Nanobody design against a FabA-like domain

The target is a FabA-like domain-containing protein from Methylomagnum ishizawai, and the sequence used here may be just one domain of it. The binding site spans short helical stretches, the loops around them and a run of strand.

Target sequence: MEFTIPQQHPALAGHFPGRPIVPGVVVLDEVLALLARIEPARRVSGIVSAKFTGILAPGEACRVEFEPRADGGVRFICVAAGRPIASGLLALLPP

Starting nanobody: QVKLEESGGGSVQAGGSLRLSCAASGHIFSIYLMGWFRQVPGKEREGVARILSRSGSTWYADSVRDRFTISQDNAKNTVYLQMNSLKLEDTAIYYCTLIGQSDYYEGEVYQVWGQGTQVTVSS

In silico complex, binder last:
């Protein structure tokens, strides 16, 4: 599963003219949207944790992998061009 | 530290409307997510709607899509949830939440919750 943030994305305005960088909460918002598309019968009940460890540029493909957990939640891992971008844990309602 | 003040809950007949408000105060980075979860007693919270600051990008749970509208006033760090065509199953405590970060590049998100606002829909 992948997403990209367009260069003209309004959340990028004014944040480092000439070198815009995707904010971490924008990455998180995309992760949540992707999860909703692939598991539409399940609902997020909370964000347990999310950590941003790398920089994502606009237009750069960000690959998201979801790993199920024994407690029913899901771990996500975001990577762009082999670089870790973000990871975290989401709590989900039972199906 | 960030605080959320909620208002606008109450009782309404099915088919009616309510508008919730949530105002954030304190030291807040300019990019954040705000929205609502709701909880029926004895169950876990579930996401209802969220909006990304600055962009205005929104998300809605399927059960409320086309009936609820989230909007924002970025100058006031305030979001609104317009709830139309209310159904009995919309009865819940609605919790405003803000998900923010202290740094653009690195670190952890933090999540803040409001005190909760009761919405009761009756027939």
């Amino acid at each position: 599963m992948e997403f990209t943030i367009p260069q003209q994305h309004p959340a990028l305005a004014g944040h480092f003219p000439g070198r815009p960088i995707v904010p971490g909460v924008v990455v998180l918002d995309e992760v949540l949207a992707l999860l909703a598309r692939i598991e539409p019968a399940r609902r997020v009940s909370g964000i347990v944790s999310a950590k941003f460890t790398g920089i994502l540029a606009p237009g750069e493909a960000c690959r998201v992998e979801f790993e199920p957990r024994a407690d029913g939640g899901v771990r996500f891992i975001c990577v762009a061009a082999g670089r870790p971008i973000a990871s975290g844990l989401l709590a989900l309602l039972p199906p | 530290q960030v605080k959320l003040e909620e208002s606008g809950g109450g009782s309404v007949q099915a088919g009616g409307s309510l508008r919730l408000s949530c105002a954030a105060s304190g030291h807040i980075f300019s990019i954040y997510l705000m929205g609502w979860f709701r909880q029926v007693p004895g169950k876990e919270r579930e996401g209802v709607a969220r909006i990304l600051s600055r962009s205005g990008s929104t998300w809605y749970a399927d059960s409320v899509r086309d009936r609820f509208t989230i909007s924002q006033d970025n100058a006031k760090n305030t979001v609104y949830l317009q709830m139309n065509s209310l159904k009995l199953e919309d009865t819940a405590i609605y919790y405003c939440t803000l998900i923010g970060q202290s740094d653009y590049y690195e670190g952890e998100v933090y999540q803040v919750w409001g005190q909760g606002t009761q919405v009761t829909v009756s027939s």

Numbering is sequential along each chain, with no antibody scheme applied. All structures and binding outcomes here are computed predictions, not measurements.

In the starting model, the nanobody's CDR1 and CDR2 meet the target's helical stretches around Pro10 and from Val25 to Leu32. CDR3 reaches the target's Phe16 and Pro23 and pairs backbone to backbone with its Ala50 and Phe52, while the framework lies along Arg43 to Gly46. Each design alters the working design, which begins as the starting nanobody, and is compared with it.

The first design puts tyrosine in place of both Gly107 and Val109 in CDR3, and it ranks about the same. Tyr107 keeps the backbone hydrogen bond to the target's Phe52 and adds side-chain contact with it. Tyr109 touches the target's Ser49, Ala50 and Phe52 but loses valine's backbone bond to Ala50. The gains and the loss may cancel, and neither change is kept.

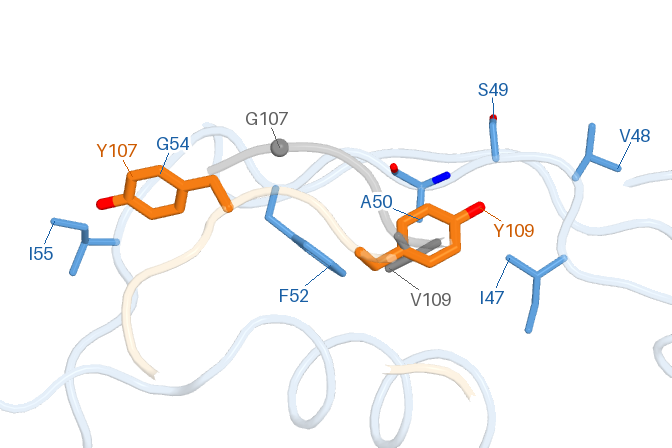
Tyrosine in place of Gly107 and Val109 near the target's Ser49, Ala50 and Phe52, with old side chains gray, new ones orange and target residues blue. Throughout, dashed lines are the polar contacts of just the one model drawn; the text follows the consensus of the predictions, so the two can differ.

Phenylalanine in place of Ser30, in CDR1, also scores level and is set aside. Serine only grazes the target's His15, and the ring only grazes Ala11. The binder's Leu33 picks up the target's Val25 as Ile31 loses it, so the extra hydrophobic bulk seems to add little.

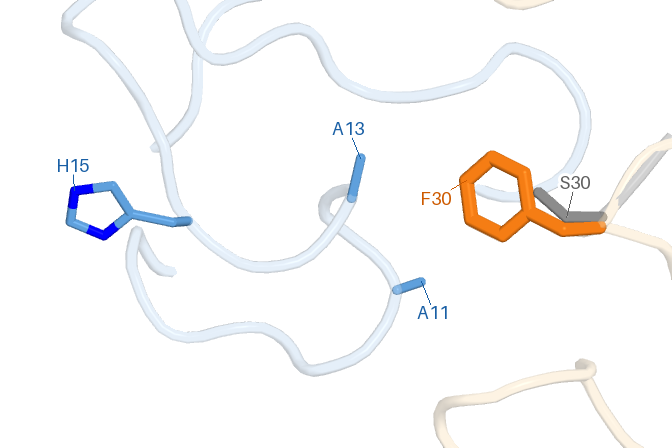
Phenylalanine in place of Ser30, with the target's Ala11, Ala13 and His15.

Threonine in place of Tyr104, in CDR3, is predicted to be tolerated, with no gain. The tyrosine lies against the target's His15, Phe16 and Pro23. Threonine keeps only Pro23 but forms a backbone hydrogen bond with Gly24, and the binder's Gln101 reaches the target's Phe52. These may make up for the missing ring. Tyrosine stays.

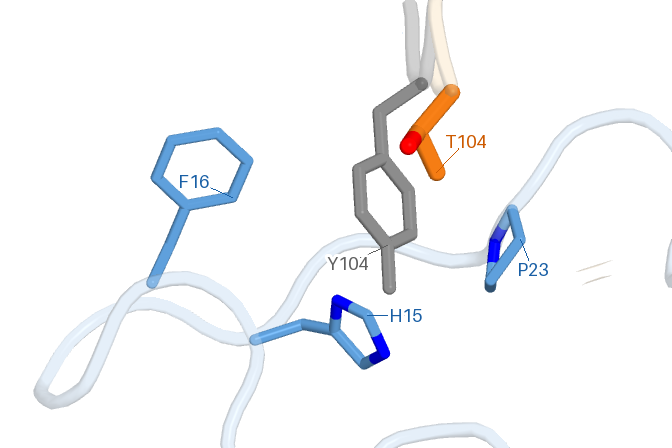
Threonine in place of Tyr104, with the target's His15, Phe16 and Pro23.

With asparagine in place of Ser30, the ranking holds steady and the working design is unchanged. Both side chains merely brush the target's His15, although the binder's Tyr104 gains contact with the target's Ile21. Position 30 looks too peripheral to matter much.

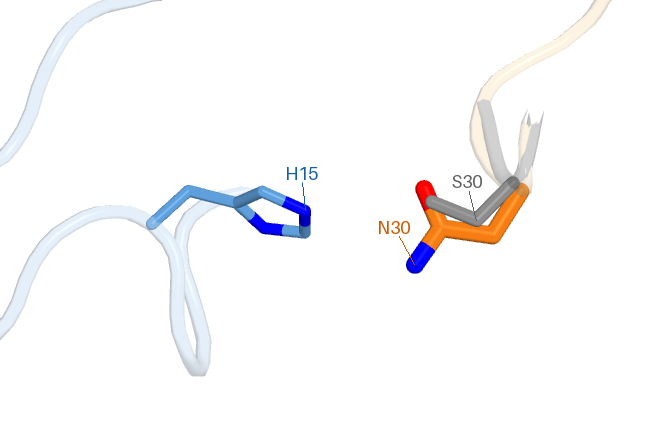
Asparagine in place of Ser30, beside the target's His15.

Asparagine in place of Asp103, in CDR3, outperforms the working design in silico and is carried forward. Neither residue makes lasting contact with the target. Next door, Tyr104 gains packing and a hydrogen bond to the backbone at the target's Ile21, but the previous design did that without benefit. Removing a negative charge may help, though the contacts do not explain the result.

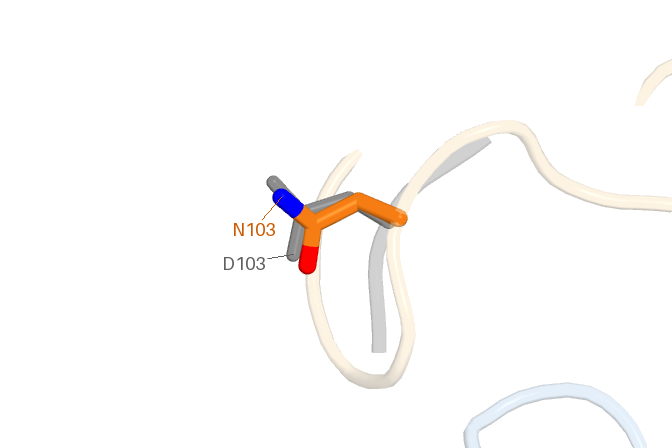
Asparagine in place of Asp103, with no target residue close enough to draw.

Threonine in place of Arg50 together with phenylalanine in place of Arg54, both in CDR2, ranks far worse and is dropped. No reliable binding arrangement emerges. Beforehand, Arg50 forms a salt bridge with the target's Asp29 and rests against Leu32, while Arg54 hydrogen bonds to the backbone of Ala13. Both long, charged side chains go at once, so neither change can be singled out.

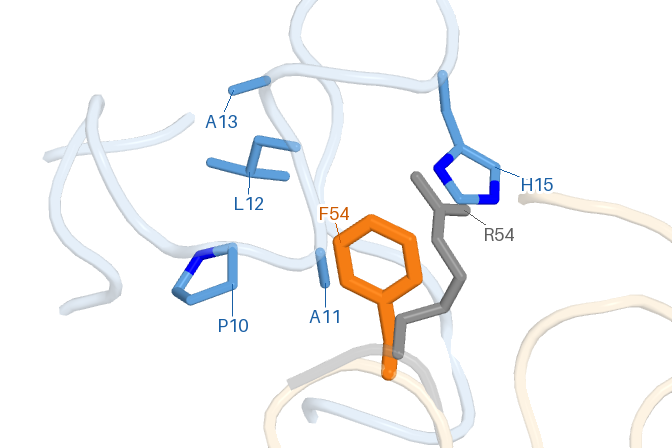
Phenylalanine in place of Arg54, with the target's Pro10 to Ala13 and His15.

Tyrosine in place of Glu108, in CDR3, makes no real difference to the ranking and is not kept. Both lie against the target's Lys51. Glutamate forms no salt bridge there in the model, which may be why its charge can be spared.

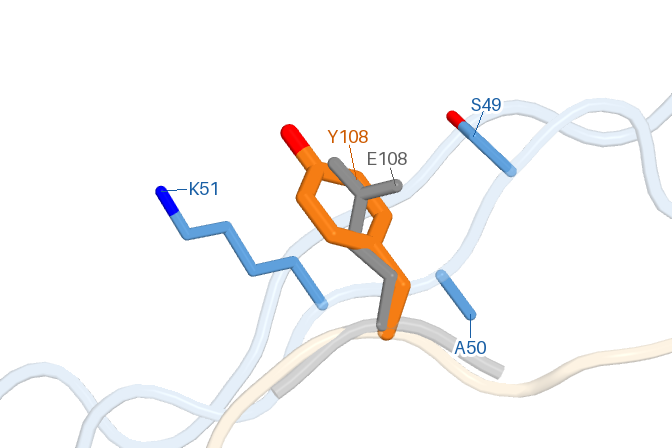
Tyrosine in place of Glu108, with the target's Ser49, Ala50 and Lys51.

Glycine in place of Ser55, in CDR2, scores above the working design and is adopted. Serine sits against the target's Pro10, whereas glycine only skims His9 and Pro10. Nearby, the binder's Ser57 gains a hydrogen bond to the target's Asp29. Glycine allows backbone angles that other residues resist, so it may let the loop settle more comfortably.

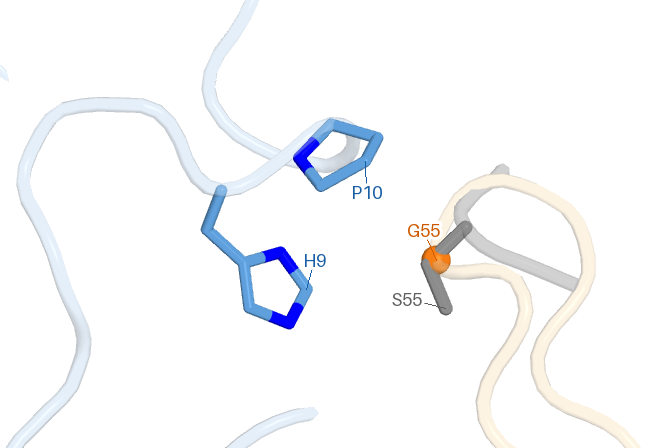
Glycine in place of Ser55, with the target's His9 and Pro10.

Valine in place of Leu33, in CDR1, is predicted to be severely damaging, and leucine stays. Leucine reaches the target's Leu28 and Asp29, while valine, one carbon smaller, makes only faint contact with Val25. New contacts from the binder's Arg54 and Gln111 do not compensate. The position appears to need enough hydrophobic bulk to meet the helix.

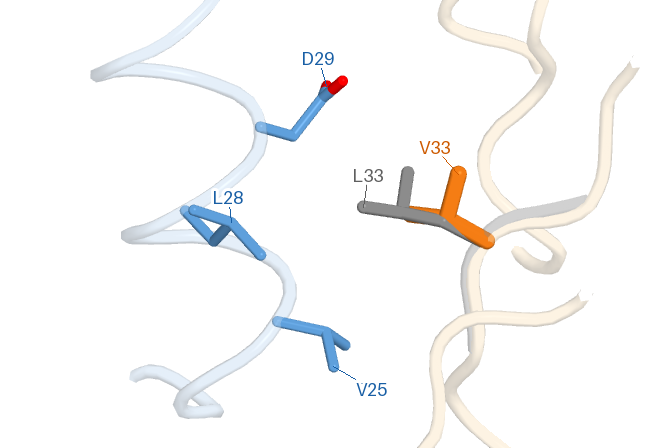
Valine in place of Leu33, with the target's Val25, Leu28 and Asp29.

Leucine in place of Arg54 ranks alongside the working design and is passed over. It fits against the target's Pro10 and Ala11, which arginine at this stage hardly reaches, and the binder's Ile31 gains the target's Val26. However, Tyr104 loses a backbone bond it has by now formed with the target's Gly24. A positive charge at 54 seems unnecessary.

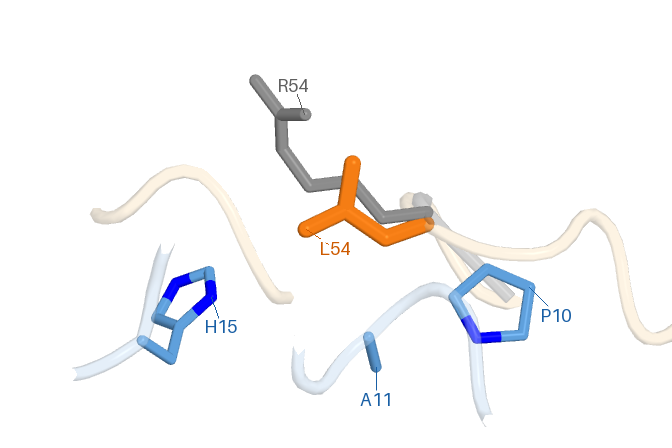
Leucine in place of Arg54, with the target's Pro10, Ala11 and His15.

Asparagine in place of Gln111, in CDR3, is neutral in silico and is not retained. The shorter amide turns a glancing contact with the target's Ile47 into a hydrogen bond to its backbone. Such a bond may gain little if it merely replaces one with water.

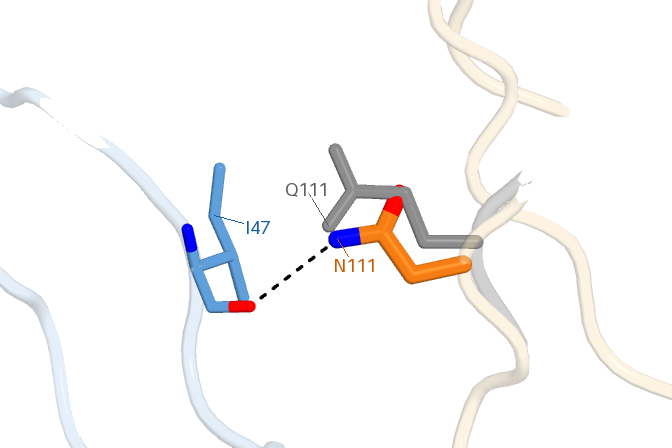
Asparagine in place of Gln111, beside the target's Ile47.

Tryptophan in place of Tyr32, in CDR1, underperforms in silico and is discarded. Either ring makes only slight contact with the target's Val25, so the contacts offer no explanation. The larger ring might disturb the loop between the binder's Ile31 and Leu33.

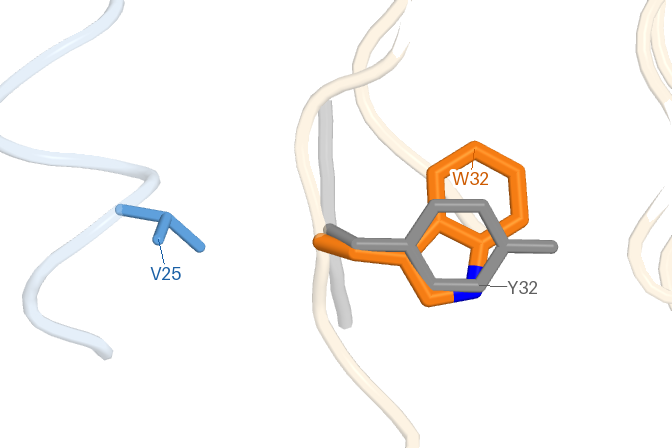
Tryptophan in place of Tyr32, beside the target's Val25.

Methionine in place of Arg50 ranks better and joins the working design. It gives up the salt bridge and hydrogen bond to the target's Asp29 and the contact with Leu32, with no consistent contact of its own yet. The binder's Leu52 now meets Asp29 and Arg54 settles against the target's Pro10 and Ala11, though Ile31 loses Val25. Burying a charge is costly, and a flexible, neutral chain may let its neighbours fit better. Losing the salt bridge is therefore unlikely to be the whole reason the earlier Thr50 and Phe54 pair fares so badly.

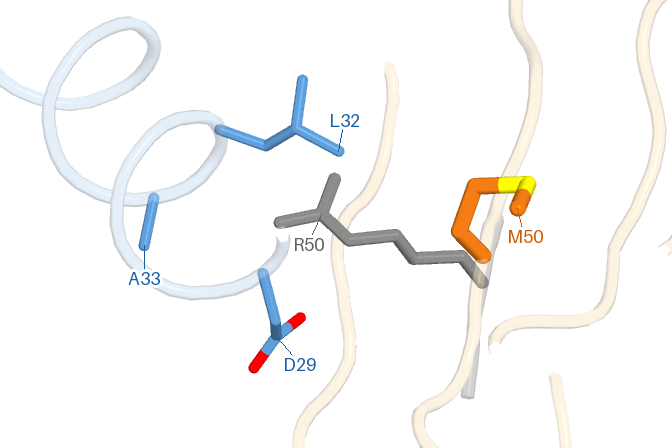
Methionine in place of Arg50, with the target's Asp29, Leu32 and Ala33.

Isoleucine in place of Leu33, combined with asparagine in place of Gln101 in CDR3, is predicted to be advantageous, and both are carried forward. Isoleucine covers the target's Val25, Leu28 and Asp29, just as leucine does by this point. Gln101 hydrogen bonds to the backbone of the target's Gly24 and Val25, whereas the shorter asparagine rests against Phe52. The binder's Ile31 also regains Val25. This design alone cannot apportion the credit.

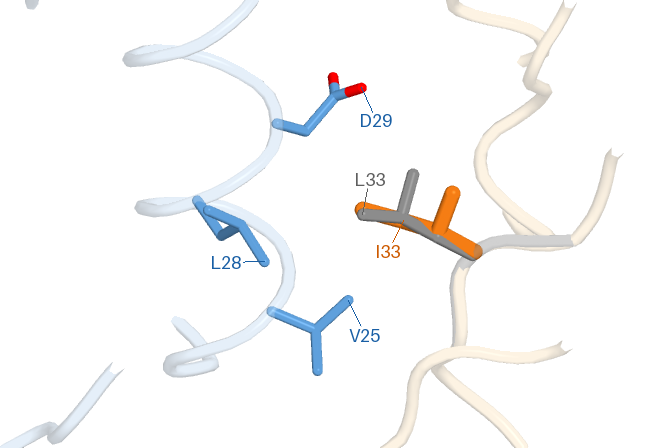
Isoleucine in place of Leu33, with the target's Val25, Leu28 and Asp29.

Serine in place of Tyr104 with aspartate in place of Val109 scores far below the working design and is rejected. The prediction finds no dependable way to seat the binder. Tyr104 normally spans the target's His15, Phe16, Ile21 and Pro23 and hydrogen bonds to nearby backbone, while Val109 lies against Ala50 and Phe52. Since threonine is tolerated at 104 in an earlier design, suspicion falls on placing a charge against the nonpolar patch at 109, but the changes are not tested separately.

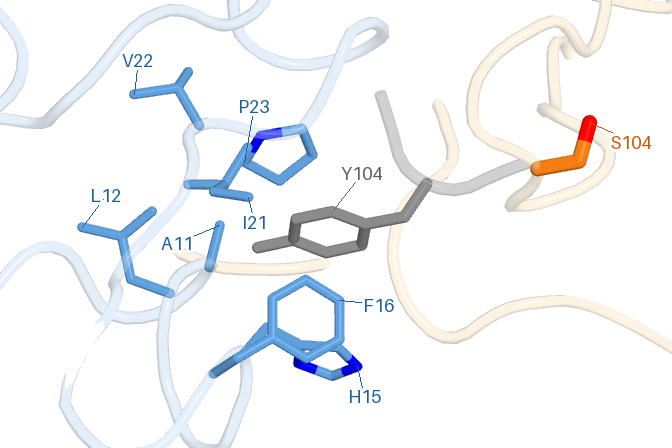
Serine in place of Tyr104, laid onto the earlier design's pose, with the target's His15, Phe16, Ile21 and Pro23.

Leucine in place of Ile33, a reversal, ranks about the same, so isoleucine remains. Both touch the target's Val25, Leu28 and Asp29. Their equivalence points to Asn101 as the source of the earlier paired gain. It also suggests that valine's trouble is its size, since isoleucine branches at the same carbon.

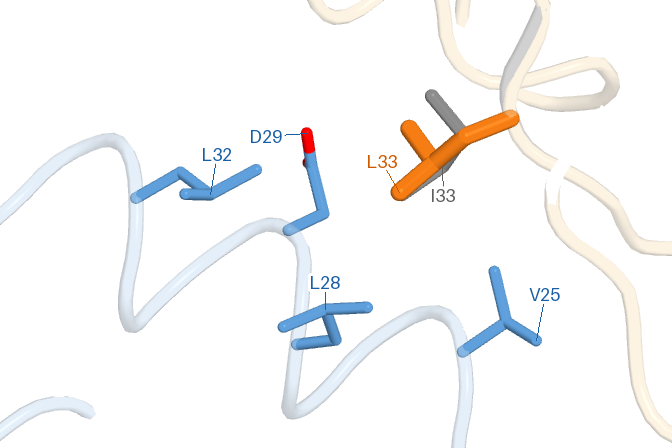
Leucine in place of Ile33, with the target's Val25, Leu28, Asp29 and Leu32.

Methionine in place of Leu52, in CDR2, plus valine in place of Glu108 underperforms badly in silico, and neither is kept. The modelled complex becomes too uncertain to read. In the working design, Leu52 fits against the target's Val26 and Asp29, and Glu108 against Lys51. The earlier tolerance of tyrosine at 108 makes position 52 the likelier cause, although valine could behave differently.

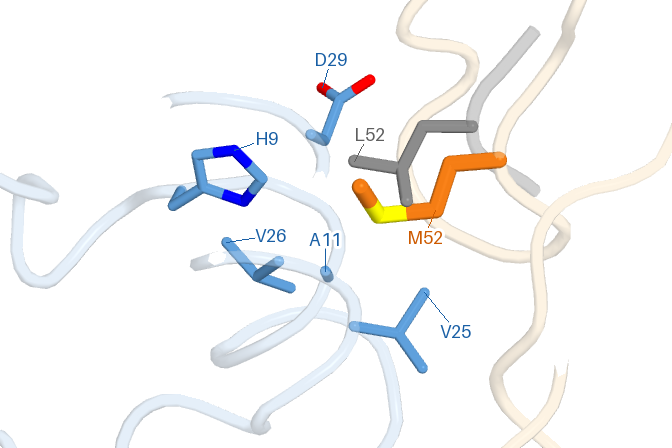
Methionine in place of Leu52, with the target's His9, Ala11, Val25, Val26 and Asp29.

Isoleucine in place of Leu52, on its own, ranks far worse, so leucine is retained. Again no convincing complex is predicted. The two residues match in size and are similarly hydrophobic, but isoleucine branches closer to the backbone. The fit against the target's Val26 and Asp29, or the conformation of CDR2 itself, probably depends on leucine's shape.

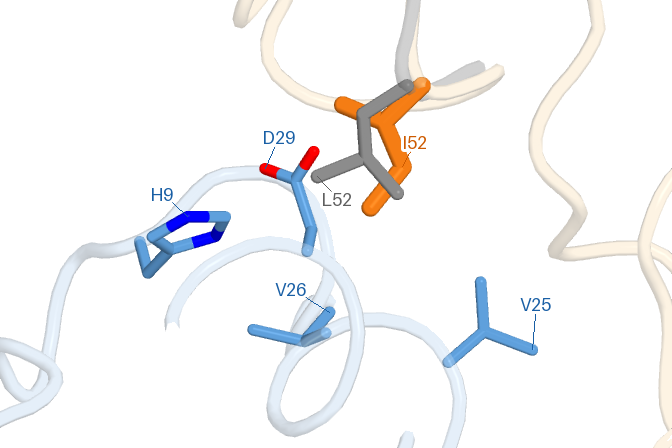
Isoleucine in place of Leu52, with the target's His9, Val25, Val26 and Asp29.

The best design overall carries Ile33, Met50, Gly55, Asn101 and Asn103. It ranks far better than the starting nanobody, and its interface is predicted with confidence. In this model, Met50 touches the target's Ile47.

Final nanobody: QVKLEESGGGSVQAGGSLRLSCAASGHIFSIYIMGWFRQVPGKEREGVAMILSRGGSTWYADSVRDRFTISQDNAKNTVYLQMNSLKLEDTAIYYCTLIGNSNYYEGEVYQVWGQGTQVTVSS

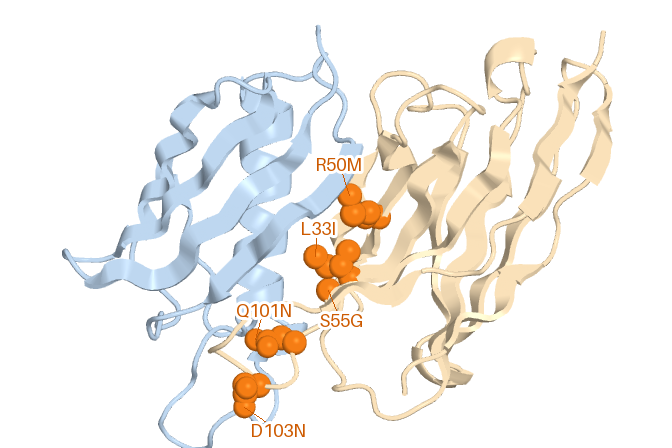
The whole final complex, with the target pale blue, the binder pale orange and side chains that differ from the start as orange spheres.

For this target, the predictions favor well-fitted hydrophobic side chains against the helix from Val25 to Asp29: leucine or isoleucine at binder position 33 and leucine at 52, supported by Ile31. Around them, they favor neutral methionine at 50 over the salt-bridging arginine, glycine at 55, and asparagine at 101 and 103. Ser57 supplies a hydrogen bond to the target's Asp29.

In CDR3, the favored model lays Tyr104 and Tyr105 over the target's Phe16 and Ile21, though threonine is tolerated at 104. Gly107 and Val109 pair with the backbone of the target's Phe52 and Ala50, and 109 probably needs to stay hydrophobic. Framework residues Phe37, Glu46 and Gly47 hold the target's Arg43 to Gly46, but no design tests them.

The predictions argue against valine at binder position 33, isoleucine at 52 and tryptophan at 32. Three pairs also fare very poorly: Thr50 with Phe54, Ser104 with Asp109, and Met52 with Val108. The single changes tried at 30, 54, 108 and 111 are tolerated but bring no predicted gain in binding.